The target is an interleukin family protein from a therian mammal, or possibly one domain of it. Its binding site is a mostly helical surface, with a hydrophobic strip bordered by lysines, arginines and a short loop.

Target sequence: MKGSRLAFGLLSVMFCLLWAPSTGFKTLHLGSCVITTNLEEIQSGFSKIRDTVQAKDENIDIRILRRTESLQDTKPSARCCLLRHLLRLYLDRVFKNYQTFDHNTLRNISSLANSFLTIKKGLRLCHARMTCRCGEEATEKYSQILSHFEKLDLQEAVVKALGELDILLRWMEETE

Starting minibinder, 63 residues: MPSSSSESLEFYRQMYESALREYRRVRRSGSSGRSRRIARELEEVIEFLARFINILEENEADD

Predicted structure:
């Protein structure tokens, strides 16, 4: 075992398996900020709770994310700051305040929160390196989102925002 | 019905402590097949709650 021929062999096999890049990881190009996340895992986790959470949303005519005229229209230079604000909204207010006794929902919310915290930390590093600047577009778009969130009672806002994760995750998927 | 972030975190902390108390009670009651199934379910719940609480606390410290 000393001399590591088995370790080199195992590393070679692992390297060959990495030639199959379909691991569910996606590189998010947020202007000058670039991060990699397992987006497929996040999407899978949300899909397991989507119907349950969206069925609880009694205010179907109201949108928190959609009313900002689309995350998709956000210029590359504004994407990092806007995403950082959205992750903070979900971590600080949505995941924490969604009350559940259902083990499946709790398991998947815990996994989503872990993934979101990991991304948030990556964006904070970009912010510290001046590659995640908050300009007028990101600030205005988030202000509108936050205004819509705060117009609802907290529990209604939390349920709606959690159900609207499909909108956020689609935006992340469509970001090159 | 928590309406603030600190009330919600305390809600999950109380749920965690309640799950721990129930787990200890089940373990003391015996080792039947039913008791073992309940204990395994409680272990899973305890793990998810501990992880979730830790993530939320770490998020607060990250700010």
């Amino acid at each position: 075992m000393k001399g590591s021929r088995l370790a080199f062999g195992l590393l070679s096999v692992m390297f060959c398996l990495l030639w199959a890049p379909s691991t569910g990881f996606k590189t998010l190009h947020l202007g000058s900020c670039v991060i990699t996340t397992n987006l497929e895992e996040i999407q899978s986790g949300f899909s397991k709770i989507r119907d349950t959470v969206q069925a609880k949303d009694e205010n179907i005519d109201i949108r928190i994310l959609r009313r900002t005229e689309s995350l998709q229209d956000t210029k590359p230079s504004a994407r990092c700051c806007l995403l950082r604000h959205l992750l903070r909204l979900y971590l600080d207010r949505v995941f924490k305040n969604y009350q559940t006794f259902d083990h499946n929902t709790l398991r998947n919310i815990s996994s989503l929160a872990n993934s979101f915290l990991t991304i948030k930390k990556g964006l904070r590093l970009c912010h510290a390196r001046m590659t995640c600047r908050c300009g007028e577009e990101a600030t205005e778009k988030y202000s509108q989102i936050l205004s819509h969130f705060e117009k609802l009672d907290l529990q209604e806002a939390v349920v709606k925002a959690l159900g609207e994760l499909d909108i956020l995750l689609r935006w992340m998927e469509e970001t090159e | 019905m928590p309406s603030s972030s600190s009330e919600s975190l305390e809600f999950y902390r109380q749920m965690y402590e309640s799950a721990l108390r129930e787990y200890r009670r089940v373990r003391r009651s015996g080792s039947s097949g039913r008791s073992r199934r309940i204990a395994r379910e409680l272990e899973e719940v305890i793990e998810f709650l501990a992880r979730f609480i830790n993530i939320l606390e770490e998020n607060e410290a990250d700010d």

The binder's second helix lies along the strip, which includes target Leu91, Phe95, Leu106, Ile109, Ala113 and Leu117. Its first helix meets target Lys96 and the loop around Phe101. All structures and outcomes here are computed, so each verdict comes from a prediction and not from an assay. Each round modifies the baseline, meaning the best design so far.

## Round 1: positions 8, 51 and 59

The predicted effect of Ser8→Thr, Arg51→Gln and Asn59→Met on binding is strongly negative. In the baseline, binder Asn59 hydrogen bonds to target Asp92 and Lys120, Ser8 bonds to target Asn97, and Arg51 only grazes target Ser110. Methionine cannot reproduce the asparagine's bonds, a plausible cost, but the variant has no reliable bound arrangement to inspect.

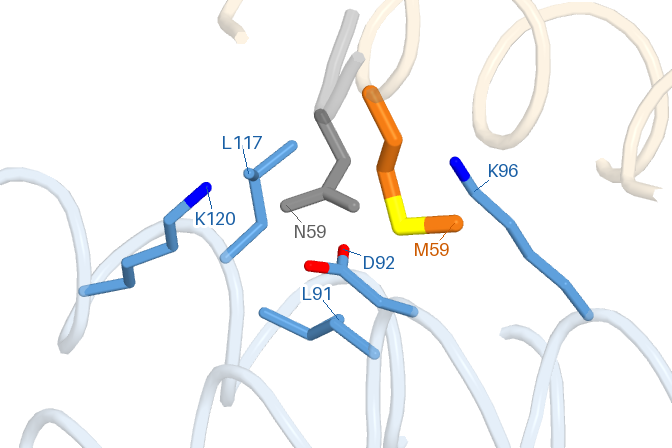
Asn59→Met with target Leu91, Asp92 and Lys120, showing the old side chain in gray, the new one in orange and target residues in blue. Throughout, dashed lines are the polar contacts of just the one model drawn; the text counts only contacts that most of the models share.

## Round 2: positions 8 and 59

The binder with Ser8→Ala and Asn59→His matches the baseline in predicted binding. Binder His59 keeps the hydrogen bonds to target Asp92 and Lys120, which makes sense because histidine, like asparagine, can both donate and accept. Binder Ala8 loses the bond to target Asn97 but still rests against Lys96, suggesting that bond is dispensable. Neither substitution is kept.

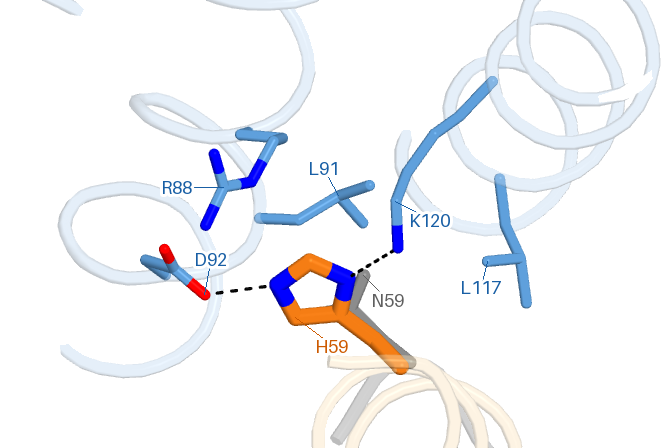
Asn59→His with target Leu91, Asp92 and Lys120.

## Round 3: positions 9, 56 and 58

Following Leu9→Met, Leu56→Phe and Glu58→Arg, the complex is predicted to be about equally stable. Binder Met9 settles against target Lys96, and the larger Phe56 reaches target Leu91, Phe95 and Ala113, while binder Phe52 loses the latter two. Binder Arg58 bonds to target Asn114 but replaces a salt bridge to Lys121 with a meeting of like charges. Gains and losses may cancel, and the baseline stays.

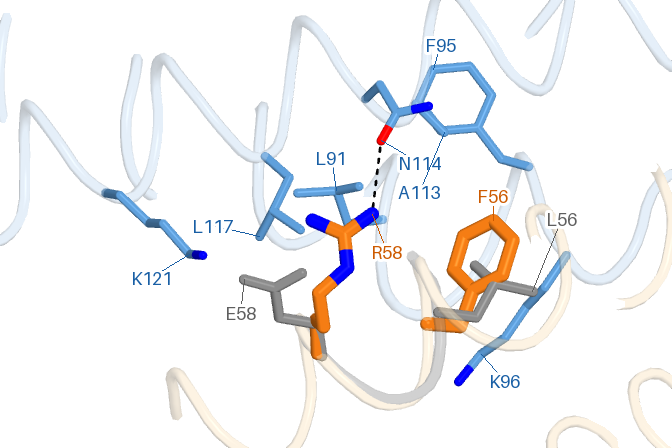
Glu58→Arg and Leu56→Phe with target Leu91, Phe95, Asn114 and Lys121.

## Round 4: positions 9 and 56

The Leu9→Phe and Leu56→Tyr variant, modelled with the target, is seemingly a weaker binder. Binder Phe9 only brushes target Lys96, as leucine does. Binder Tyr56 adds hydrogen bonds to the target backbone at Leu91 and Lys96, but binder Phe52 loses target Phe95. That contact also disappears in round 3 without a net cost, so the contacts do not fully explain the decline.

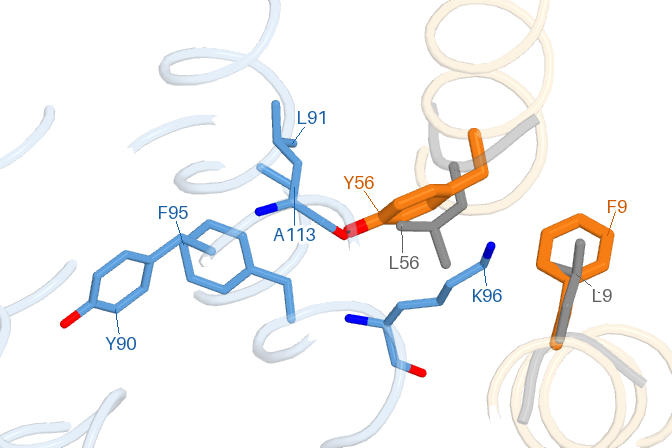
Leu56→Tyr and Leu9→Phe with target Leu91, Phe95 and Lys96.

## Round 5: positions 5, 52 and 62

Compared with the baseline, the binder carrying Ser5→Asp, Phe52→Tyr and Asp62→Glu shows a large loss of predicted affinity. No dependable complex emerges. Binder Phe52 normally nestles among target Phe95, Leu106, Ile109, Ser110 and Ala113, a largely nonpolar spot where an added hydroxyl may fit poorly. Lengthening binder Asp62 could also disturb its salt bridges to target Lys120 and Arg124.

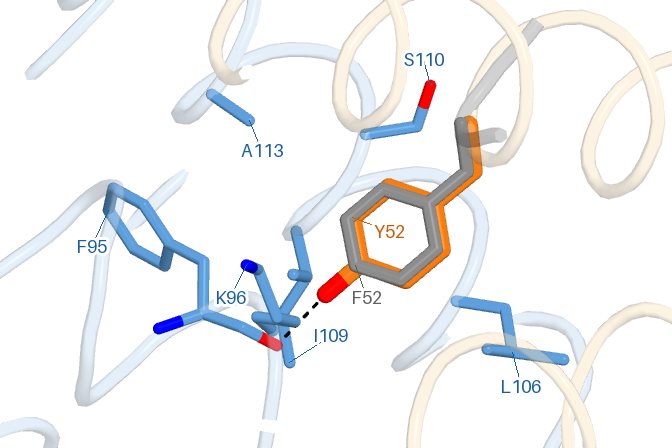
Phe52→Tyr with target Phe95, Leu106, Ile109 and Ala113.

## Round 6: positions 11 and 59

The computed effect of Phe11→Asn and Asn59→Arg on binding is sharply negative, and the binder's placement becomes uncertain. The first substitution removes the ring that covers target Gln99 and Phe101. The second puts a long, positive side chain where a compact, neutral one bonds to target Asp92 and Lys120. Lost packing, crowding or repulsion from the lysine could each contribute.

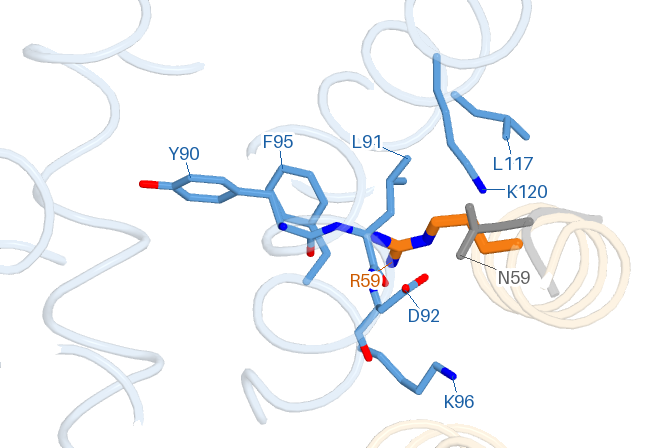
Asn59→Arg, overlaid on the baseline pose, with target Leu91, Asp92 and Lys120.

## Round 7: positions 5 and 45

The binder with Ser5→Arg and Val45→Asp is expected to bind about as well as the baseline. Binder Arg5 gives up the serine's contact with target Lys96 and finds no lasting partner. Binder Asp45 touches target His103, as valine does, and adds a hydrogen bond to it. This spot appears to accept a small polar group, but neither change is carried forward.

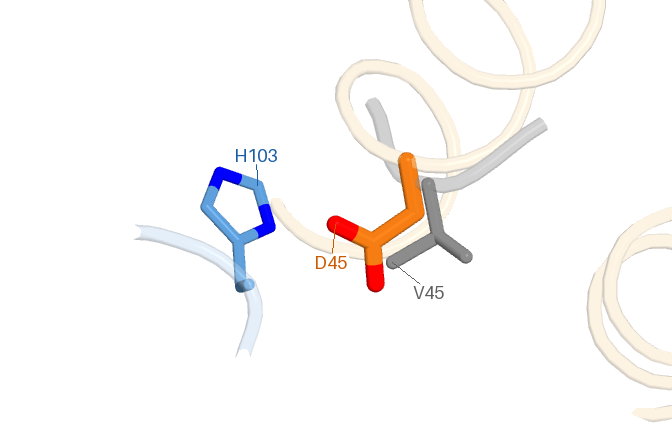
Val45→Asp with target His103.

## Round 8: positions 12 and 52

Following Tyr12→Phe and Phe52→Arg, the modelled complex is far less stable and has no trustworthy geometry. Binder position 12 loses its hydroxyl, the likely source of its bond to the backbone of target Tyr98. Binder Arg52 would bring a charge into the hydrophobic patch around target Phe95 and Ile109. Burying an unpaired charge is usually expensive, although this pairing cannot isolate that cost.

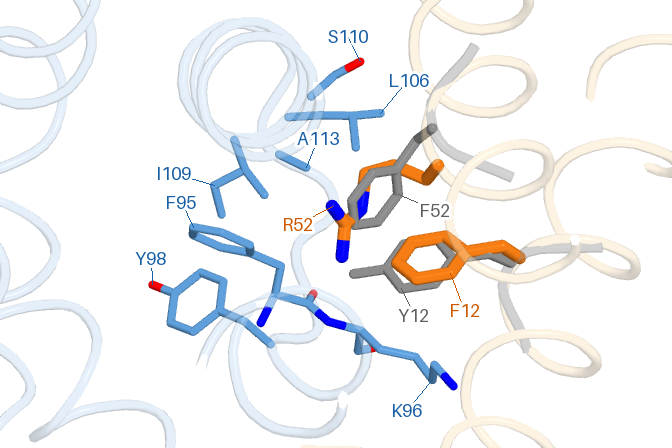
Phe52→Arg and Tyr12→Phe, overlaid on the baseline pose, with target Phe95, Tyr98 and Ile109.

## Round 9: positions 5, 8 and 52

The Ser5→Asn, Ser8→Ala and Phe52→Tyr variant looks like a much weaker binder when modelled, with no convincing fit to the target. Binder Ala8 is tolerated in round 2, and position 5 accepts a change in round 7. Suspicion therefore falls on binder Tyr52, shared with round 5, whose hydroxyl may crowd the target's nonpolar patch.

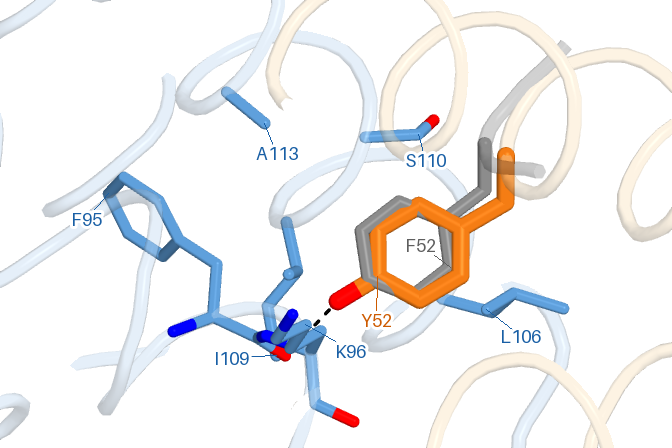
Phe52→Tyr with target Phe95, Ile109, Ser110 and Ala113.

## Round 10: positions 8 and 63

Relative to the baseline, the binder carrying Ser8→Asp and Asp63→Tyr shows a steep drop in computed affinity. Binder Asp8 still touches target Lys96 but forms no salt bridge and loses the bond to Asn97. At the binder's tail, Tyr63 gives up a salt bridge to target Lys120 and merely skims Arg84 and Arg124. Removing a negative charge near target Asp92 apparently does not compensate.

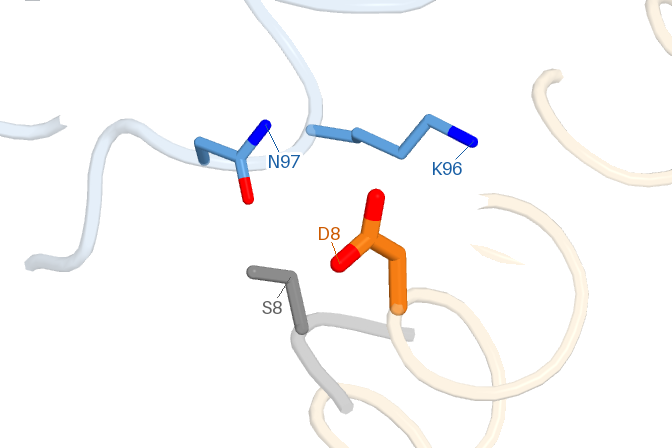
Ser8→Asp with target Lys96 and Asn97.

## Round 11: positions 8 and 52

Together, Ser8→Leu and Phe52→Leu have a strongly negative effect on predicted binding, leaving the docking unresolved. Binder Leu52 remains hydrophobic but lacks the broad ring that spans target Phe95 to Ala113. Binder Leu8 adds bulk where serine sits against target Lys96 and Asn97. Underfilling one site or overfilling the other could account for the result.

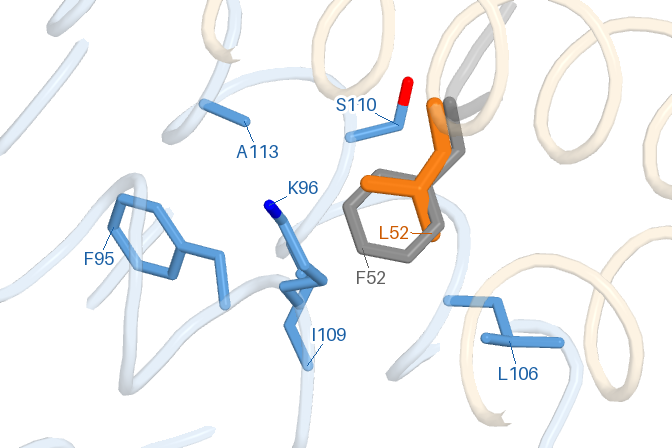
Phe52→Leu with target Phe95, Leu106, Ile109 and Ala113.

## Round 12: positions 8, 12 and 15

The binder with Ser8→Tyr, Tyr12→Met and Met15→Gln is predicted to underperform the baseline by a wide margin. These first-helix changes put a large ring beside target Lys96 and Asn97, remove the bond to target Tyr98, and turn the partner of target Phe101 polar. The complex cannot be modelled reliably, and their separate effects are unknown.

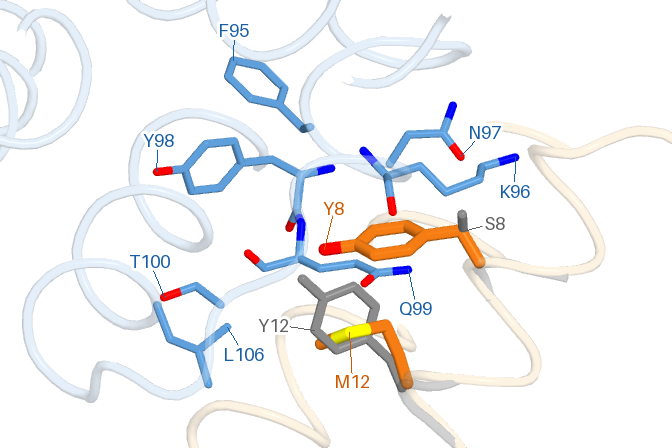
Ser8→Tyr and Tyr12→Met, overlaid on the baseline pose, with target Lys96, Asn97 and Tyr98.

## Round 13: positions 48, 56 and 62

Following Phe48→Gln, Leu56→Glu and Asp62→Trp, the complex is expected to be much less stable, with no clear binding mode. The binder loses its ring against target Leu106 and Arg107, its leucine against target Lys96, and the charge that pairs with target Lys120 and Arg124. Since these contacts run along much of the second helix, any of them could matter.

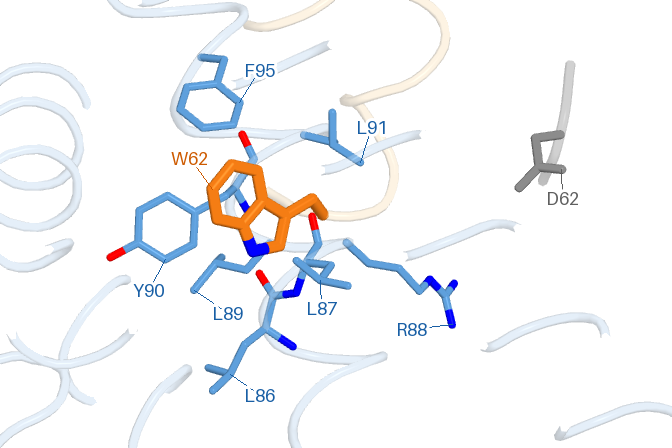
Asp62→Trp, overlaid on the baseline pose, with target Leu87, Arg88 and Leu91.

## Round 14: positions 48 and 59

The Phe48→Trp and Asn59→Phe variant appears far weaker in modelled binding and cannot be placed with confidence. Binder Trp48 may be too large for the space beside target Leu106 and Arg107. Binder Phe59 has no polar group to offer target Asp92 and Lys120, a shortcoming similar to methionine's in round 1. The starting design remains the baseline.

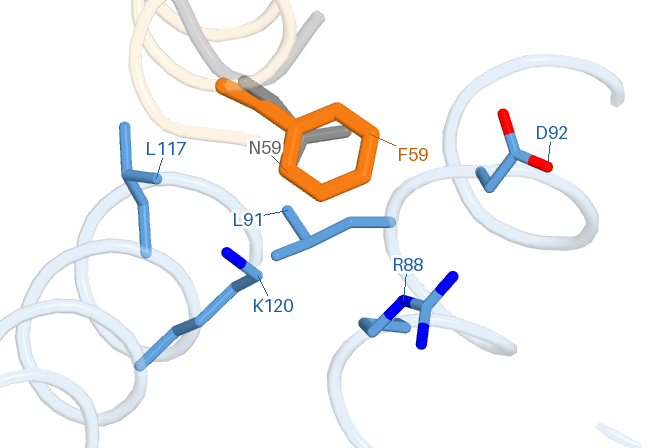
Asn59→Phe with target Leu91, Asp92 and Lys120.

## Round 15: positions 6 and 55

Compared with the baseline, the binder carrying Ser6→Asp and Ile55→Val shows a gain in predicted affinity. Binder position 6 has no consistent target contact before or after, and Val55 meets target Ala113, Asn114 and Leu117 just as isoleucine does. Elsewhere, binder Ser5 gains a hydrogen bond to target Lys96, binder Tyr12 leans on that lysine, and binder Met15 reaches target Leu106.

The local contacts do not explain the gain. The smaller valine may let the binder settle closer, or aspartate may suit the start of a helix near a basic surface. Both substitutions enter the baseline.

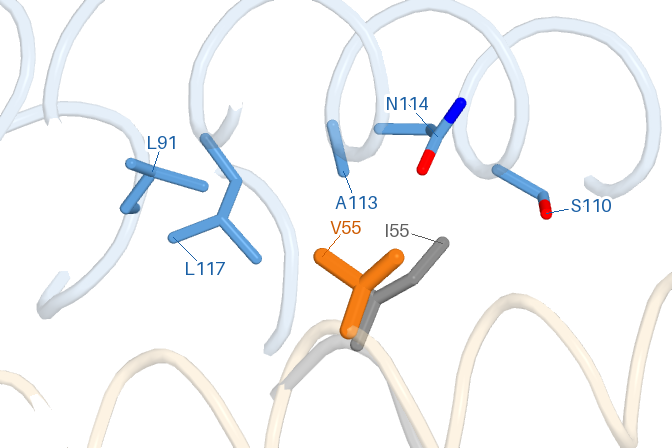
Ile55→Val with target Ala113, Asn114 and Leu117.

## Round 16: positions 8, 12 and 44

The predicted effect of Ser8→Gly, Tyr12→Leu and Glu44→Asp on binding is positive. Binder Glu44 pairs with target Arg107 in the starting design but has no stable partner in the current baseline, and the shorter Asp44 restores that salt bridge.

Other contacts thin out. Binder Gly8 loses the bond to target Asn97, and Leu12 keeps target Lys96 while giving up Tyr98, Gln99 and Leu106. Hydrogen bonds from binder Ser5 to target Lys96 and from the binder's Phe48 backbone to target Ser110 also go. The salt bridge or an easier fit of smaller side chains may outweigh these losses. All three substitutions are kept.

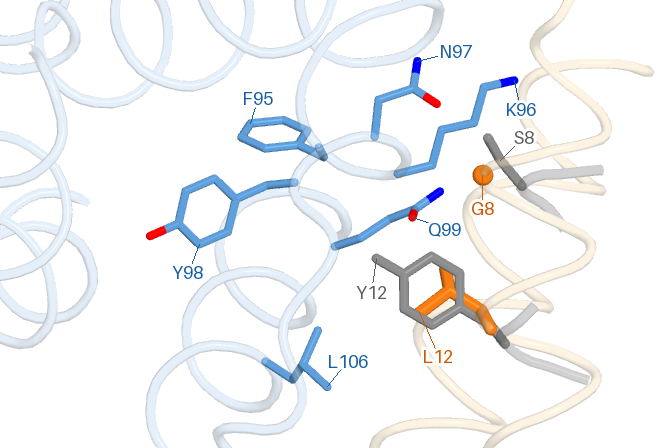
Tyr12→Leu and Ser8→Gly with target Lys96, Asn97, Tyr98 and Gln99.

## Round 17: positions 8, 45 and 52

The binder with Gly8→Glu, Val45→Leu and Phe52→Glu falls far short of the baseline in predicted binding, and no credible complex emerges. Binder Glu52 would put a carboxylate where the ring meets target Phe95, Ile109 and Ala113, probably a heavy penalty. Added bulk at binder positions 8 and 45, beside target Lys96 and His103 respectively, may contribute. The changes are dropped.

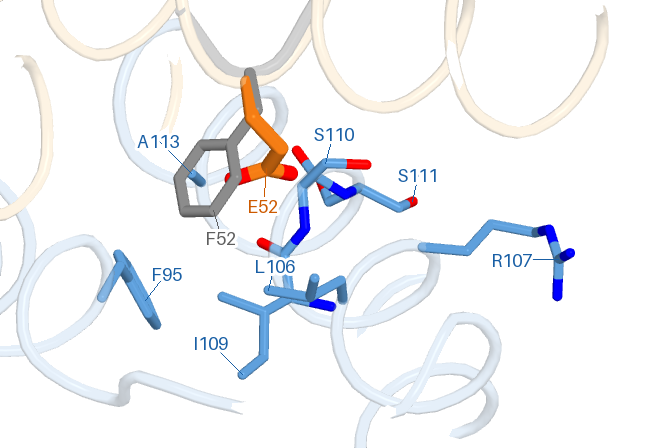
Phe52→Glu, overlaid on the baseline pose, with target Phe95, Ile109 and Ala113.

## What the predictions favor

The best design is the one from round 16, with Ser6→Asp, Ser8→Gly, Tyr12→Leu, Glu44→Asp and Ile55→Val. Its predicted binding is far better than the starting design's, and its interface is modelled with confidence.

Final sequence: MPSSSDEGLEFLRQMYESALREYRRVRRSGSSGRSRRIARELEDVIEFLARFINVLEENEADD

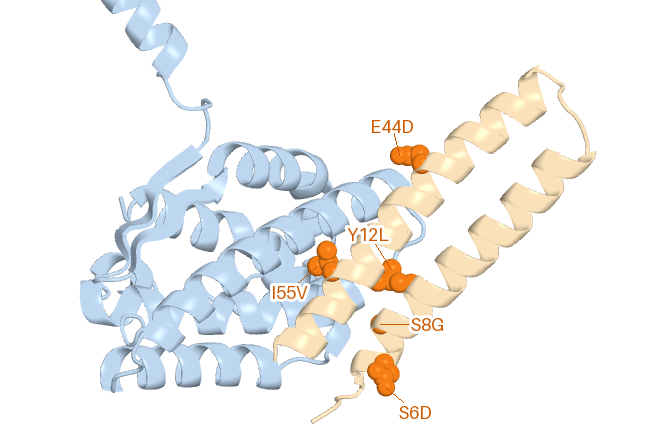
The whole final complex, with the target in pale blue, the binder in pale orange and side chains that differ from the start as orange spheres.

Because substitutions always come in groups, preferences at single positions are inferences. The clearest is for phenylalanine at binder position 52, against the target's hydrophobic strip: every variant with tyrosine, leucine, arginine or glutamate there fares far worse. In the best design, binder Phe48, Val55 and Leu56 extend that packing, while Phe11 and Met15 cover target Phe101.

Around this core, the predictions favor a compact hydrogen-bonding residue at binder position 59, asparagine or histidine, to engage target Asp92 and Lys120. The best design also meets the target's basic rim with acids, pairing binder Asp44, Glu58 and Glu60 with target Arg107, Lys121 and Lys96 respectively. Binder Asp62 and Asp63 share target Lys120, and Asp62 also reaches target Arg124.

Binder position 8 seems best kept as small as glycine, alanine or serine, while positions 5 and 45 show some latitude. The predictions argue against bulk at position 8, polar or charged groups at 52, long or greasy side chains at 59, and exchanging the tail's acids for aromatic rings.